Designing a minibinder for a Verrucomicrobiae phosphatase family protein

The surface the binder covers consists of a target strand, the helices beside it and their connecting loops. The target is a protein tyrosine phosphatase family protein from Verrucomicrobiae, possibly just one domain of it.

Target sequence: MSNLEHIRNFLRINDQLATSGMPKPEDFVAMQRSGFEVVINLALPTSDDAVSNEGELVSAQGMTYVHIPVKFEAPQTSDFERFSRMLRACDGQKVFVHCAANFRVSAFVFLHRVRHGADRSVAEQDLTRVWEPDDRWREFLNNSLLGWGLPPLQNNSP

The starting binder, 82 residues long: RTRRFRVLSLQFSDDDDNNVATVRVRDDDGRPVLRVRAIDLEFDDDGDLTRITGTTLDDDGKDVDPVTLTRLGNRLVTIEID

A model of the two together, with the target as the first chain:
């Protein structure tokens, strides 16, 4: 079964977590067949490619749907904390997390993993496989890291 | 009295209250979907969601009855209503 890897900017983080941009309606069947139990959507309902009945499609497959709308132009610490708490509540379950392009998701997943003890260089590689965060998202990430006493992302590679 | 429910969805709001969400649940016997306006979500020290406090909603989205949903076990998808 091919299938999830075609989704925009798909990235498998580990056996329990995969991330991507916006799925198509048929992809939710493939998620269930792959053993996913939870779908977390960070995109706004106004995204051009948004699936208007996504929660119904996910639920119809027996998966749980979580929608945490995050404005790409205005990430908030409260958005991240809500995401991180929900993802932690899913420990032991297989989770698929998406937005429109995996930009918001990859950033939030990076912060979640680092805060919970993941290898920093591995977490950074996974983030940069998806994108180089723009100035606004880099600032958001760095403010979060510094608030936890951790080094920022490098702006100027030597 | 306790009934077991499966969480179908949690739709978070982007308004002022960080814990406000619409929760949809279905019991394991296939009874109709119950909708809950969640006012508060509680998590334990391990990060597990343990309690949802709010009100049930009718078909028009109006608040009907107070409800507390308590997580049974360690899975997000199973909730017991008090």
């Amino acid at each position: 079964m091919s299938n999830l890897e075609h989704i925009r900017n798909f990235l498998r983080i580990n056996d329990q977590l995969a991330t991507s941009g916006m799925p198509k309606p048929e992809d939710f069947v493939a998620m269930q067949r792959s053993g996913f139990e939870v779908v977390i959507n960070l995109a706004l309902p106004t995204s051009d490619d948004a699936v208007s009945n996504e929660g119904e499609l996910v639920s119809a497959q027996g998966m749980t749907y979580v929608h945490i709308p995050v404005k790409f132009e205005a990430p908030q610490t409260s958005d991240f904390e809500r995401f991180s708490r929900m993802l932690r509540a899913c420990d032991g379950q297989k989770v698929f997390v998406h937005c429109a392009a995996n930009f918001r998701v990859s950033a939030f997943v990076f912060l979640h993993r680092v805060r919970h003890g993941a290898d920093r260089s591995v977490a950074e590689q996974d983030l940069t496989r998806v994108w180089e965060p723009d100035d606004r998202w880099r600032e958001f990430l760095n403010n979060s890291l510094l608030g936890w006493g951790l080094p920022p992302l490098q702006n100027n590679s030597p | 009295r306790t009934r077991r429910f499966r969480v179908l969805s949690l739709q978070f709001s982007d308004d002022d209250d960080n814990n406000v969400a619409t929760v949809r649940v279905r019991d394991d016997d296939g009874r109709p979907v119950l909708r809950v306006r969640a006012i508060d979500l509680e998590f334990d020290d391990d990060g597990d969601l343990t309690r949802i406090t709010g009100t049930t909603l009718d078909d028009d989205g109006k608040d009907v009855d107070p409800v507390t949903l308590t997580r049974l076990g360690n899975r997000l998808v199973t909730i017991e209503i008090d």

All structures and changes in binding here come from computation, not measurement. The binder's first strand pairs with the target's strand around Tyr65 and His67. Every edit is to the binder, and each candidate is compared with the parent, the best design so far.

Problem. Binder loop residue Asn18 has no steady target contact. Rank N18L against the parent: which is predicted to bind more strongly?

Solution. The parent. Leu18 only grazes target Arg82, while target Met86 trades contact with binder Leu76 for Leu10. These shifts do not clearly explain the loss.

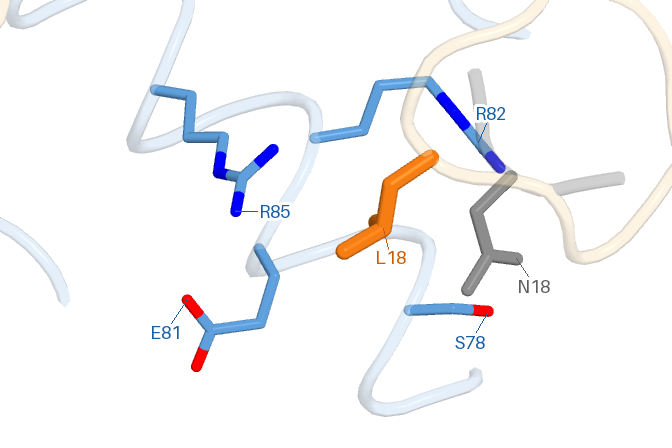
N18L near target Ser78, Glu81, Arg82 and Arg85, with the old side chain gray, the new one orange and target residues blue. Only one of the repeated predictions is pictured each time, with dashes for its possible hydrogen bonds; a bond that most other predictions lack is treated as absent in the text.

Problem. Arg6, in the binder's first strand, brushes target Gly62. Evaluate R6L: is the predicted binding better, worse or equivalent?

Solution. Far worse. Leu6 makes no steady contact, binder Arg75 loses its salt bridge to target Glu37, and binder Leu76 leaves target Met86. Removing a charge may shift how the binder sits, but Arg6's own faint contact cannot explain so much.

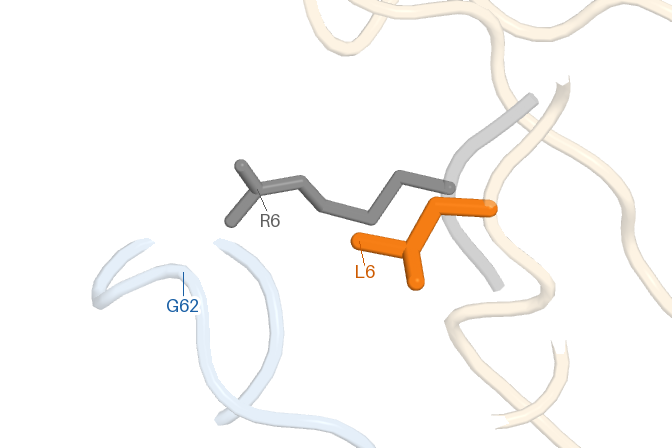
R6L beside target Gly62.

Problem. Binder loop residue Asp48 lightly touches target Arg88 and Ala89. What is the predicted effect of D48K on binding?

Solution. Positive, and this candidate becomes the parent. Lys48 hydrogen-bonds to the backbone of target Ala89 and Asp91. Binder Phe43 gains contact with Ala89, and Leu10 replaces Leu76 against target Met86. Backbone carbonyls at the end of a helix welcome a positive donor, which probably explains why lysine suits this spot.

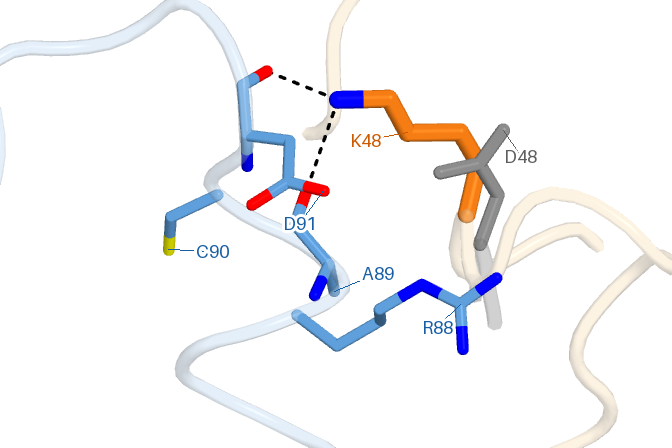
D48K with target Arg88, Ala89, Cys90 and Asp91.

Problem. Binder Gln11, in the first strand, packs against target His67 and hydrogen-bonds to it, while Asn18 now grazes target Arg82. True or false: a candidate with Q11T and N18L is predicted to bind about as well as the parent?

Solution. False; it is predicted to bind worse. Leu18 rests on target Ser78, Glu81 and Arg82. Thr11 still touches His67 but lacks the hydrogen bond, perhaps because it is too short. This pair alone cannot assign the blame.

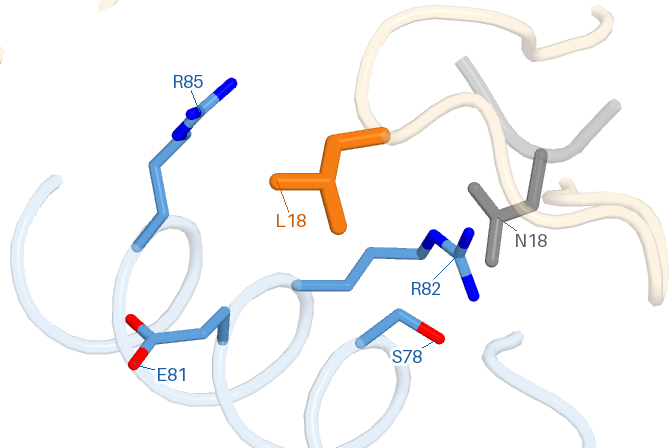
N18L with target Ser78, Glu81, Arg82 and Arg85, the old binder laid onto the new pose.

Problem. Binder Leu8 makes backbone hydrogen bonds to target Ser59 and Tyr65. Phe43, in the binder's third strand, lies against target Arg85, Met86 and Ala89. Which should bind more strongly, the parent or a candidate with L8A and F43R?

Solution. The parent, by a wide predicted margin. The candidate has no reliable docked position. Arginine would replace a ring on a largely nonpolar patch and bring positive charge near Arg85, a plausible cause, though the smaller Ala8 may contribute.

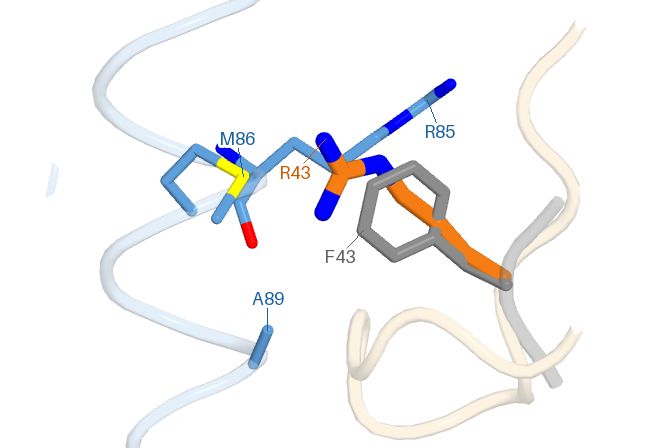
F43R with target Arg85, Met86 and Ala89, the variant laid onto the earlier design's pose.

Problem. Binder Ser9, in the first strand, rests on target Tyr65, and Phe43 covers its helical patch. Do S9T and F43S together make a better, worse or equivalent predicted binder?

Solution. A far worse one, again with no dependable placement. Threonine is a modest change that generally suits strands, whereas serine gives up the whole ring. Suspicion falls on losing Phe43, although neither edit is isolated.

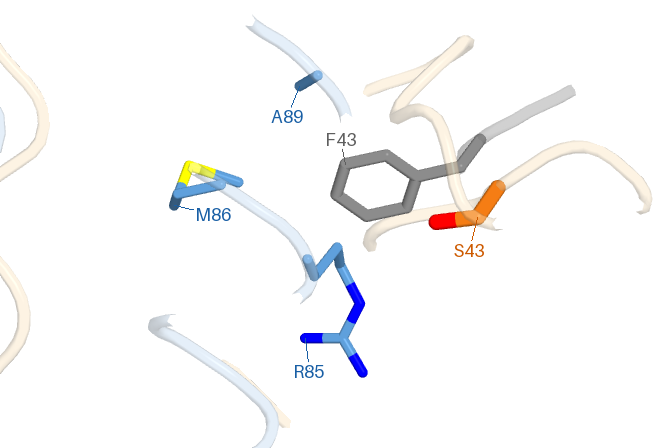
F43S with target Arg85, Met86 and Ala89.

Problem. Binder Leu8 bonds through its backbone to target Ser59 and Tyr65, and loop residue Ser13 skims target Pro69. What is the expected effect of L8D with S13N?

Solution. Neutral, so the parent stays. Asp8 keeps the pairing with Tyr65 and hydrogen-bonds to Ser59. Asn13 grazes target Arg82, and binder Asp14 loses contact with Pro69. Position 8 seems to depend more on its backbone than on a greasy side chain.

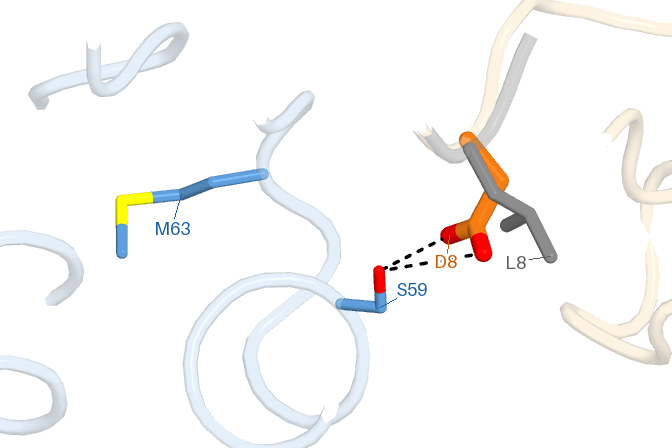
L8D with target Ser59 and Met63.

Problem. Binder Asn18 makes only glancing contact with target Arg82. True or false: N18L alone, on the parent carrying Lys48, leaves predicted binding about equal?

Solution. True, and it is not adopted. Leu18 lies against target Ser78, Glu81 and Arg82. Binder Asp15 and Asn19 gain hydrogen bonds to target Arg82 and Arg85 respectively, while Asp14 leaves target Pro69. More contacts need not bring a gain. The result also points to Q11T as the likely liability in the earlier pair.

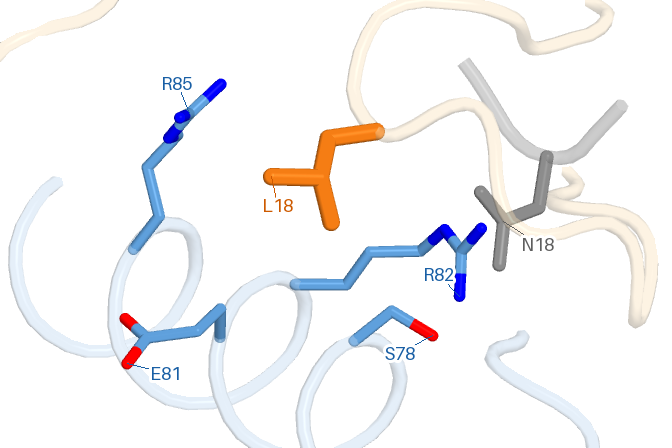
N18L beside target Ser78, Glu81, Arg82 and Arg85, the old binder laid onto the new pose.

Problem. Phe12, in the binder's first strand, pairs with the backbone of target His67 and nestles among Val66, His67, Ile68, Arg82 and Met86. Binder loop residue Leu49 just reaches target Ala89. Rank F12N with L49E against the parent: which is predicted to bind more strongly?

Solution. The parent, by far; the candidate cannot be placed with confidence. Small, polar asparagine probably cannot fill the nonpolar site between target strand and helix. The new charge at Glu49 may also hurt.

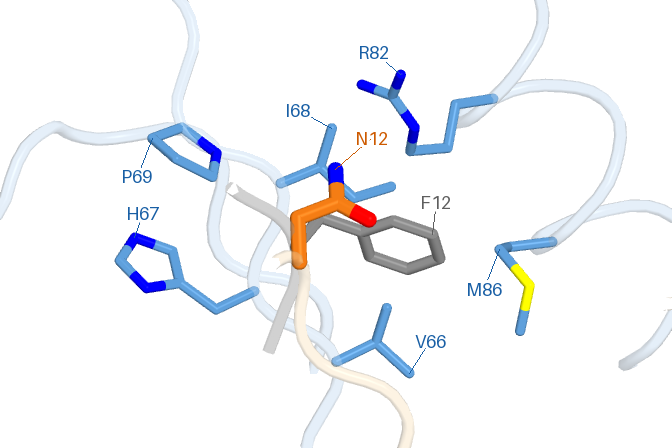
F12N with target Val66, His67, Ile68, Pro69, Arg82 and Met86, the variant laid onto the earlier design's pose.

Problem. Binder loop residue Gly47 sits in faint contact with target Arg85, Arg88 and Ala89. Evaluate G47E: better, worse or equivalent in predicted binding?

Solution. Far worse. Glu47 packs against Arg88 and forms a salt bridge with it, but binder Phe43 loses Ala89. Glycine permits backbone angles and close approaches that other residues resist, so the added side chain may distort the loop at a cost the salt bridge cannot repay.

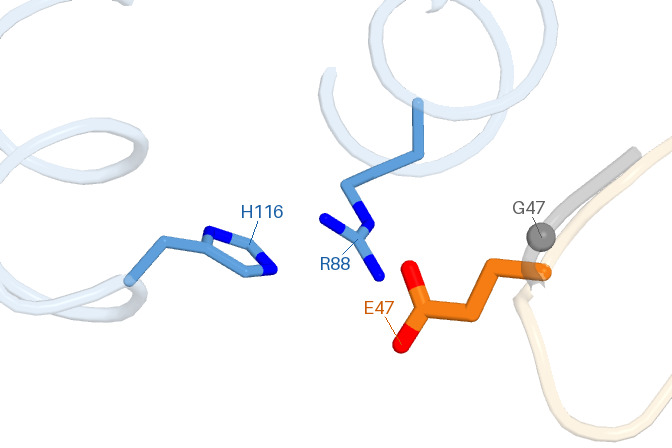
G47E with target Arg88 and His116.

Problem. Binder Leu10 pairs with the backbone of target Tyr65 and His67 and touches Met86. Loop residue Asn19 brushes target Arg82. How do L10I and N19D affect predicted binding?

Solution. Positively, and both pass into the new parent. Ile10 keeps the strand pairing, though not the Met86 contact, and Asp19 forms a salt bridge with target Arg85. Isoleucine favors strands and aspartate complements the helix's arginines, so either could be responsible.

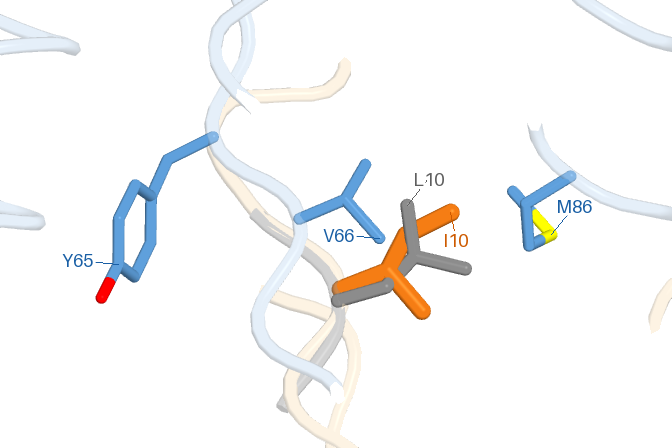
L10I with target Tyr65, Val66 and Met86.

Problem. Binder Leu8 touches target Ser59 and bonds through its backbone to Ser59 and Tyr65; Phe43 covers target Arg85, Met86 and Ala89. True or false: L8V with F43E is predicted to match the parent?

Solution. False; predicted binding is far worse. Val8 keeps only the Tyr65 pairing. Glu43 forms a salt bridge with Arg85 but abandons Met86 and Ala89. Binder Lys48 loses both hydrogen bonds, though it touches target Asp91, and Ile10 gains target Val66. Charge appears a poor substitute for the ring, with Val8 possibly adding to the loss.

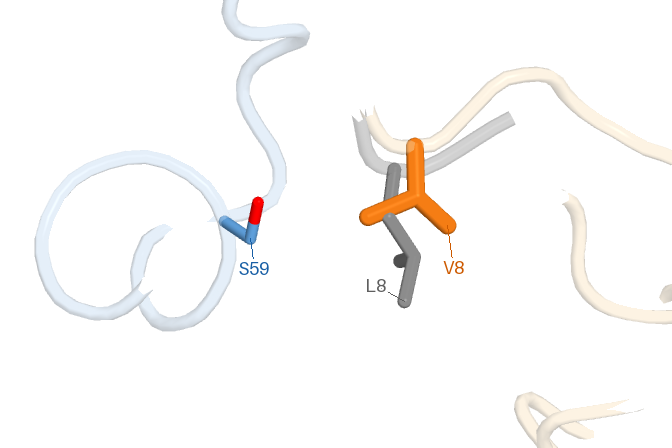
L8V beside target Ser59.

Problem. Val7, in the binder's first strand, scarcely touches target Thr64, and loop residue Ile79 has no steady target contact. Which is expected to bind more strongly, the parent or a candidate with V7L and I79T?

Solution. The candidate, which becomes the parent. Leu7 packs against Thr64, Thr79 stays out of contact, and binder Lys48 loses its packing against target Ala89. Leucine's longer reach is the visible explanation, but an indirect benefit from Thr79 remains possible.

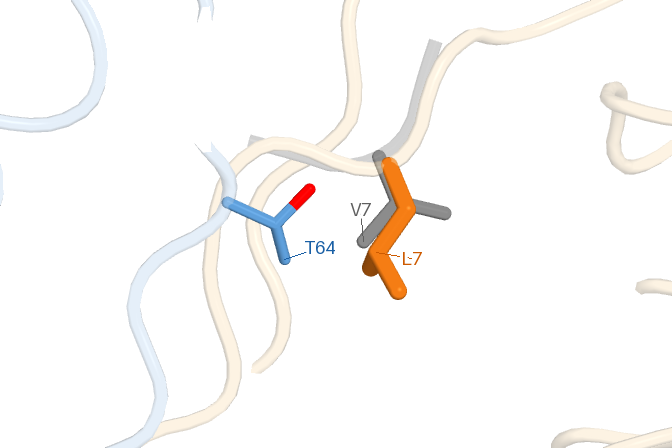
V7L beside target Thr64.

Problem. Binder Phe43 still spans target Arg85, Met86 and Ala89. Does F43W give a better, worse or equivalent predicted binder?

Solution. Worse. Trp43 keeps Arg85 and Met86 but not Ala89, which binder Lys48 now touches. Binder Asp19 loses the salt bridge it makes to target Arg82 in this parent. The patch seems to select for size and shape as well as nonpolar character, and tryptophan may be too bulky.

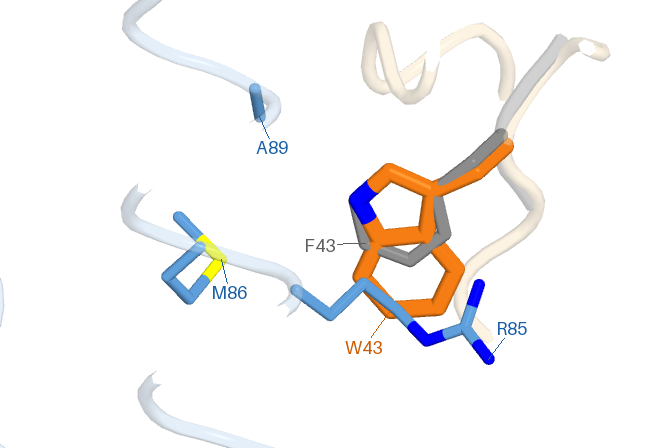
F43W with target Arg85, Met86 and Ala89.

Problem. Binder Asn18 again grazes target Arg82, now with Asp19 as its neighbor. What is the predicted effect of N18L in this setting?

Solution. Neutral, and the parent stays. Leu18 has no steady contact, while binder Ile10 gains target Met86. Leucine's contacts here vary from parent to parent without a predicted benefit, suggesting that the target offers it no real pocket.

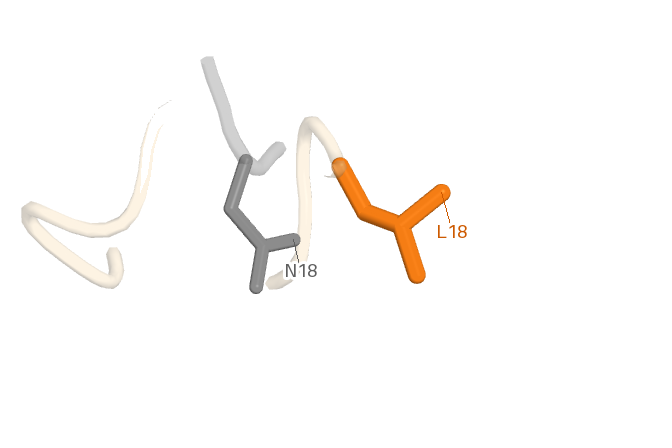
N18L, with no target residue close enough to be drawn.

Problem. Arg1, at the binder's amino terminus, makes no steady target contact. True or false: the R1S candidate and the parent are predicted to bind about equally?

Solution. True, so the parent is kept. Ser1 is also out of contact, which is probably why the lost charge makes little difference.

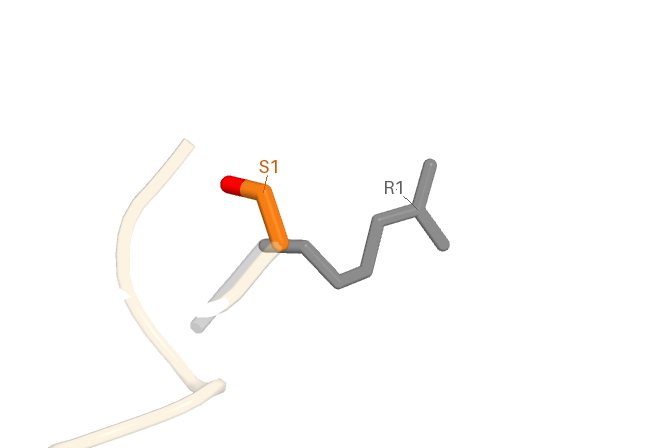
R1S, with no target residue near enough to be drawn.

Problem. Binder loop residue Asp16 lies near the like charge of target Asp79, and Ile81, also in a loop, has no steady target contact. Rank D16T with I81G against the parent: which is predicted to bind more strongly?

Solution. Neither; they look equivalent, and the parent stands. The new residues make no steady contacts, though binder Ser13 gains a backbone hydrogen bond to target Arg82. The repulsion may be mild, perhaps screened by water.

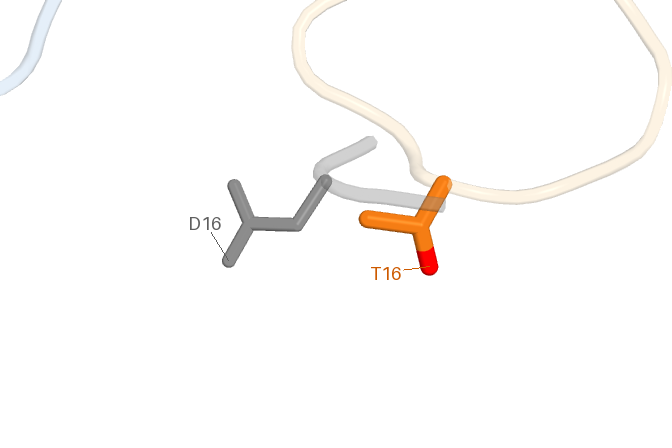
D16T, the old binder laid onto the new pose, with no target residue close enough to be drawn.

Problem. Binder Leu49, next to Lys48, lightly touches target Ala89. Evaluate L49V: is predicted binding better, worse or equivalent?

Solution. Worse. Val49 has no steady contact. Binder Asp46 and Lys48 gain contacts with Ala89, and Arg24 bonds to target Ser59. However, binder Leu7, Leu8 and Asp19 lose interactions with target Thr64, Ser59 and Arg82 respectively. Such scattered changes suggest that leucine helps set the binder's seating.

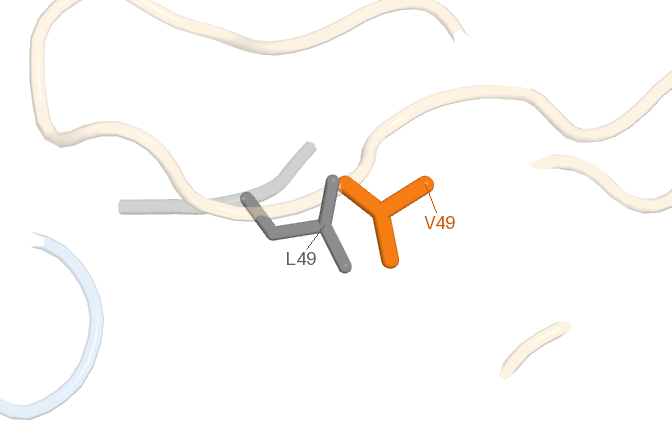
L49V, with no target residue near enough to be drawn.

The best design overall carries D48K, L10I, N19D, V7L and I79T. It has a confidently modelled interface and is predicted to bind far better than the start.

Final sequence: RTRRFRLLSIQFSDDDDNDVATVRVRDDDGRPVLRVRAIDLEFDDDGKLTRITGTTLDDDGKDVDPVTLTRLGNRLVTTEID

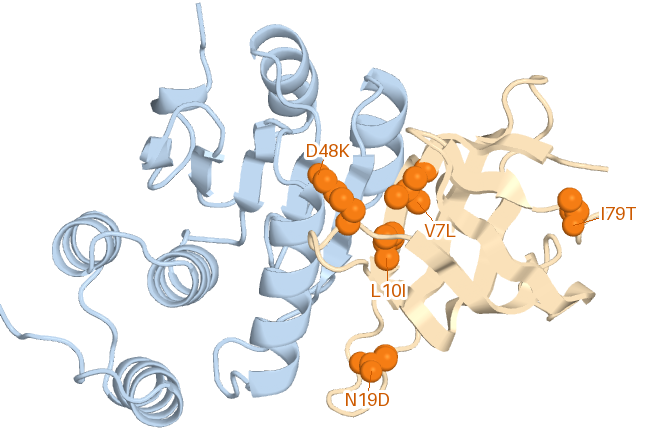
The whole final complex, with the target pale blue, the binder pale orange and side chains that differ from the start as orange spheres.

For this target, the predictions favor a binder strand whose backbone at positions 8, 10 and 12 pairs with target Tyr65 and His67. Along it, they favor Leu7 reaching target Thr64, strand-friendly Ile10, and a long polar Gln11 over His67. Two binder rings appear to carry the nonpolar interface: Phe12 against target Ile68, Arg82 and Met86, and Phe43 against Arg85, Met86 and Ala89. At the edges, the favored binder residues are a positive Lys48 for the backbone of target Ala89 and Asp91, and an acidic Asp19 near target Arg82 and Arg85. Support for Leu7, Ile10, Gln11, Phe12 and Asp19 comes from paired edits and is less certain.

The predictions argue against small, charged or oversized replacements for binder Phe43, against a small polar residue at 12, and against trading Gly47 for a salt bridge. They also favor keeping binder Arg6 and Leu49 despite their faint contacts, and show no reward for leucine at 18.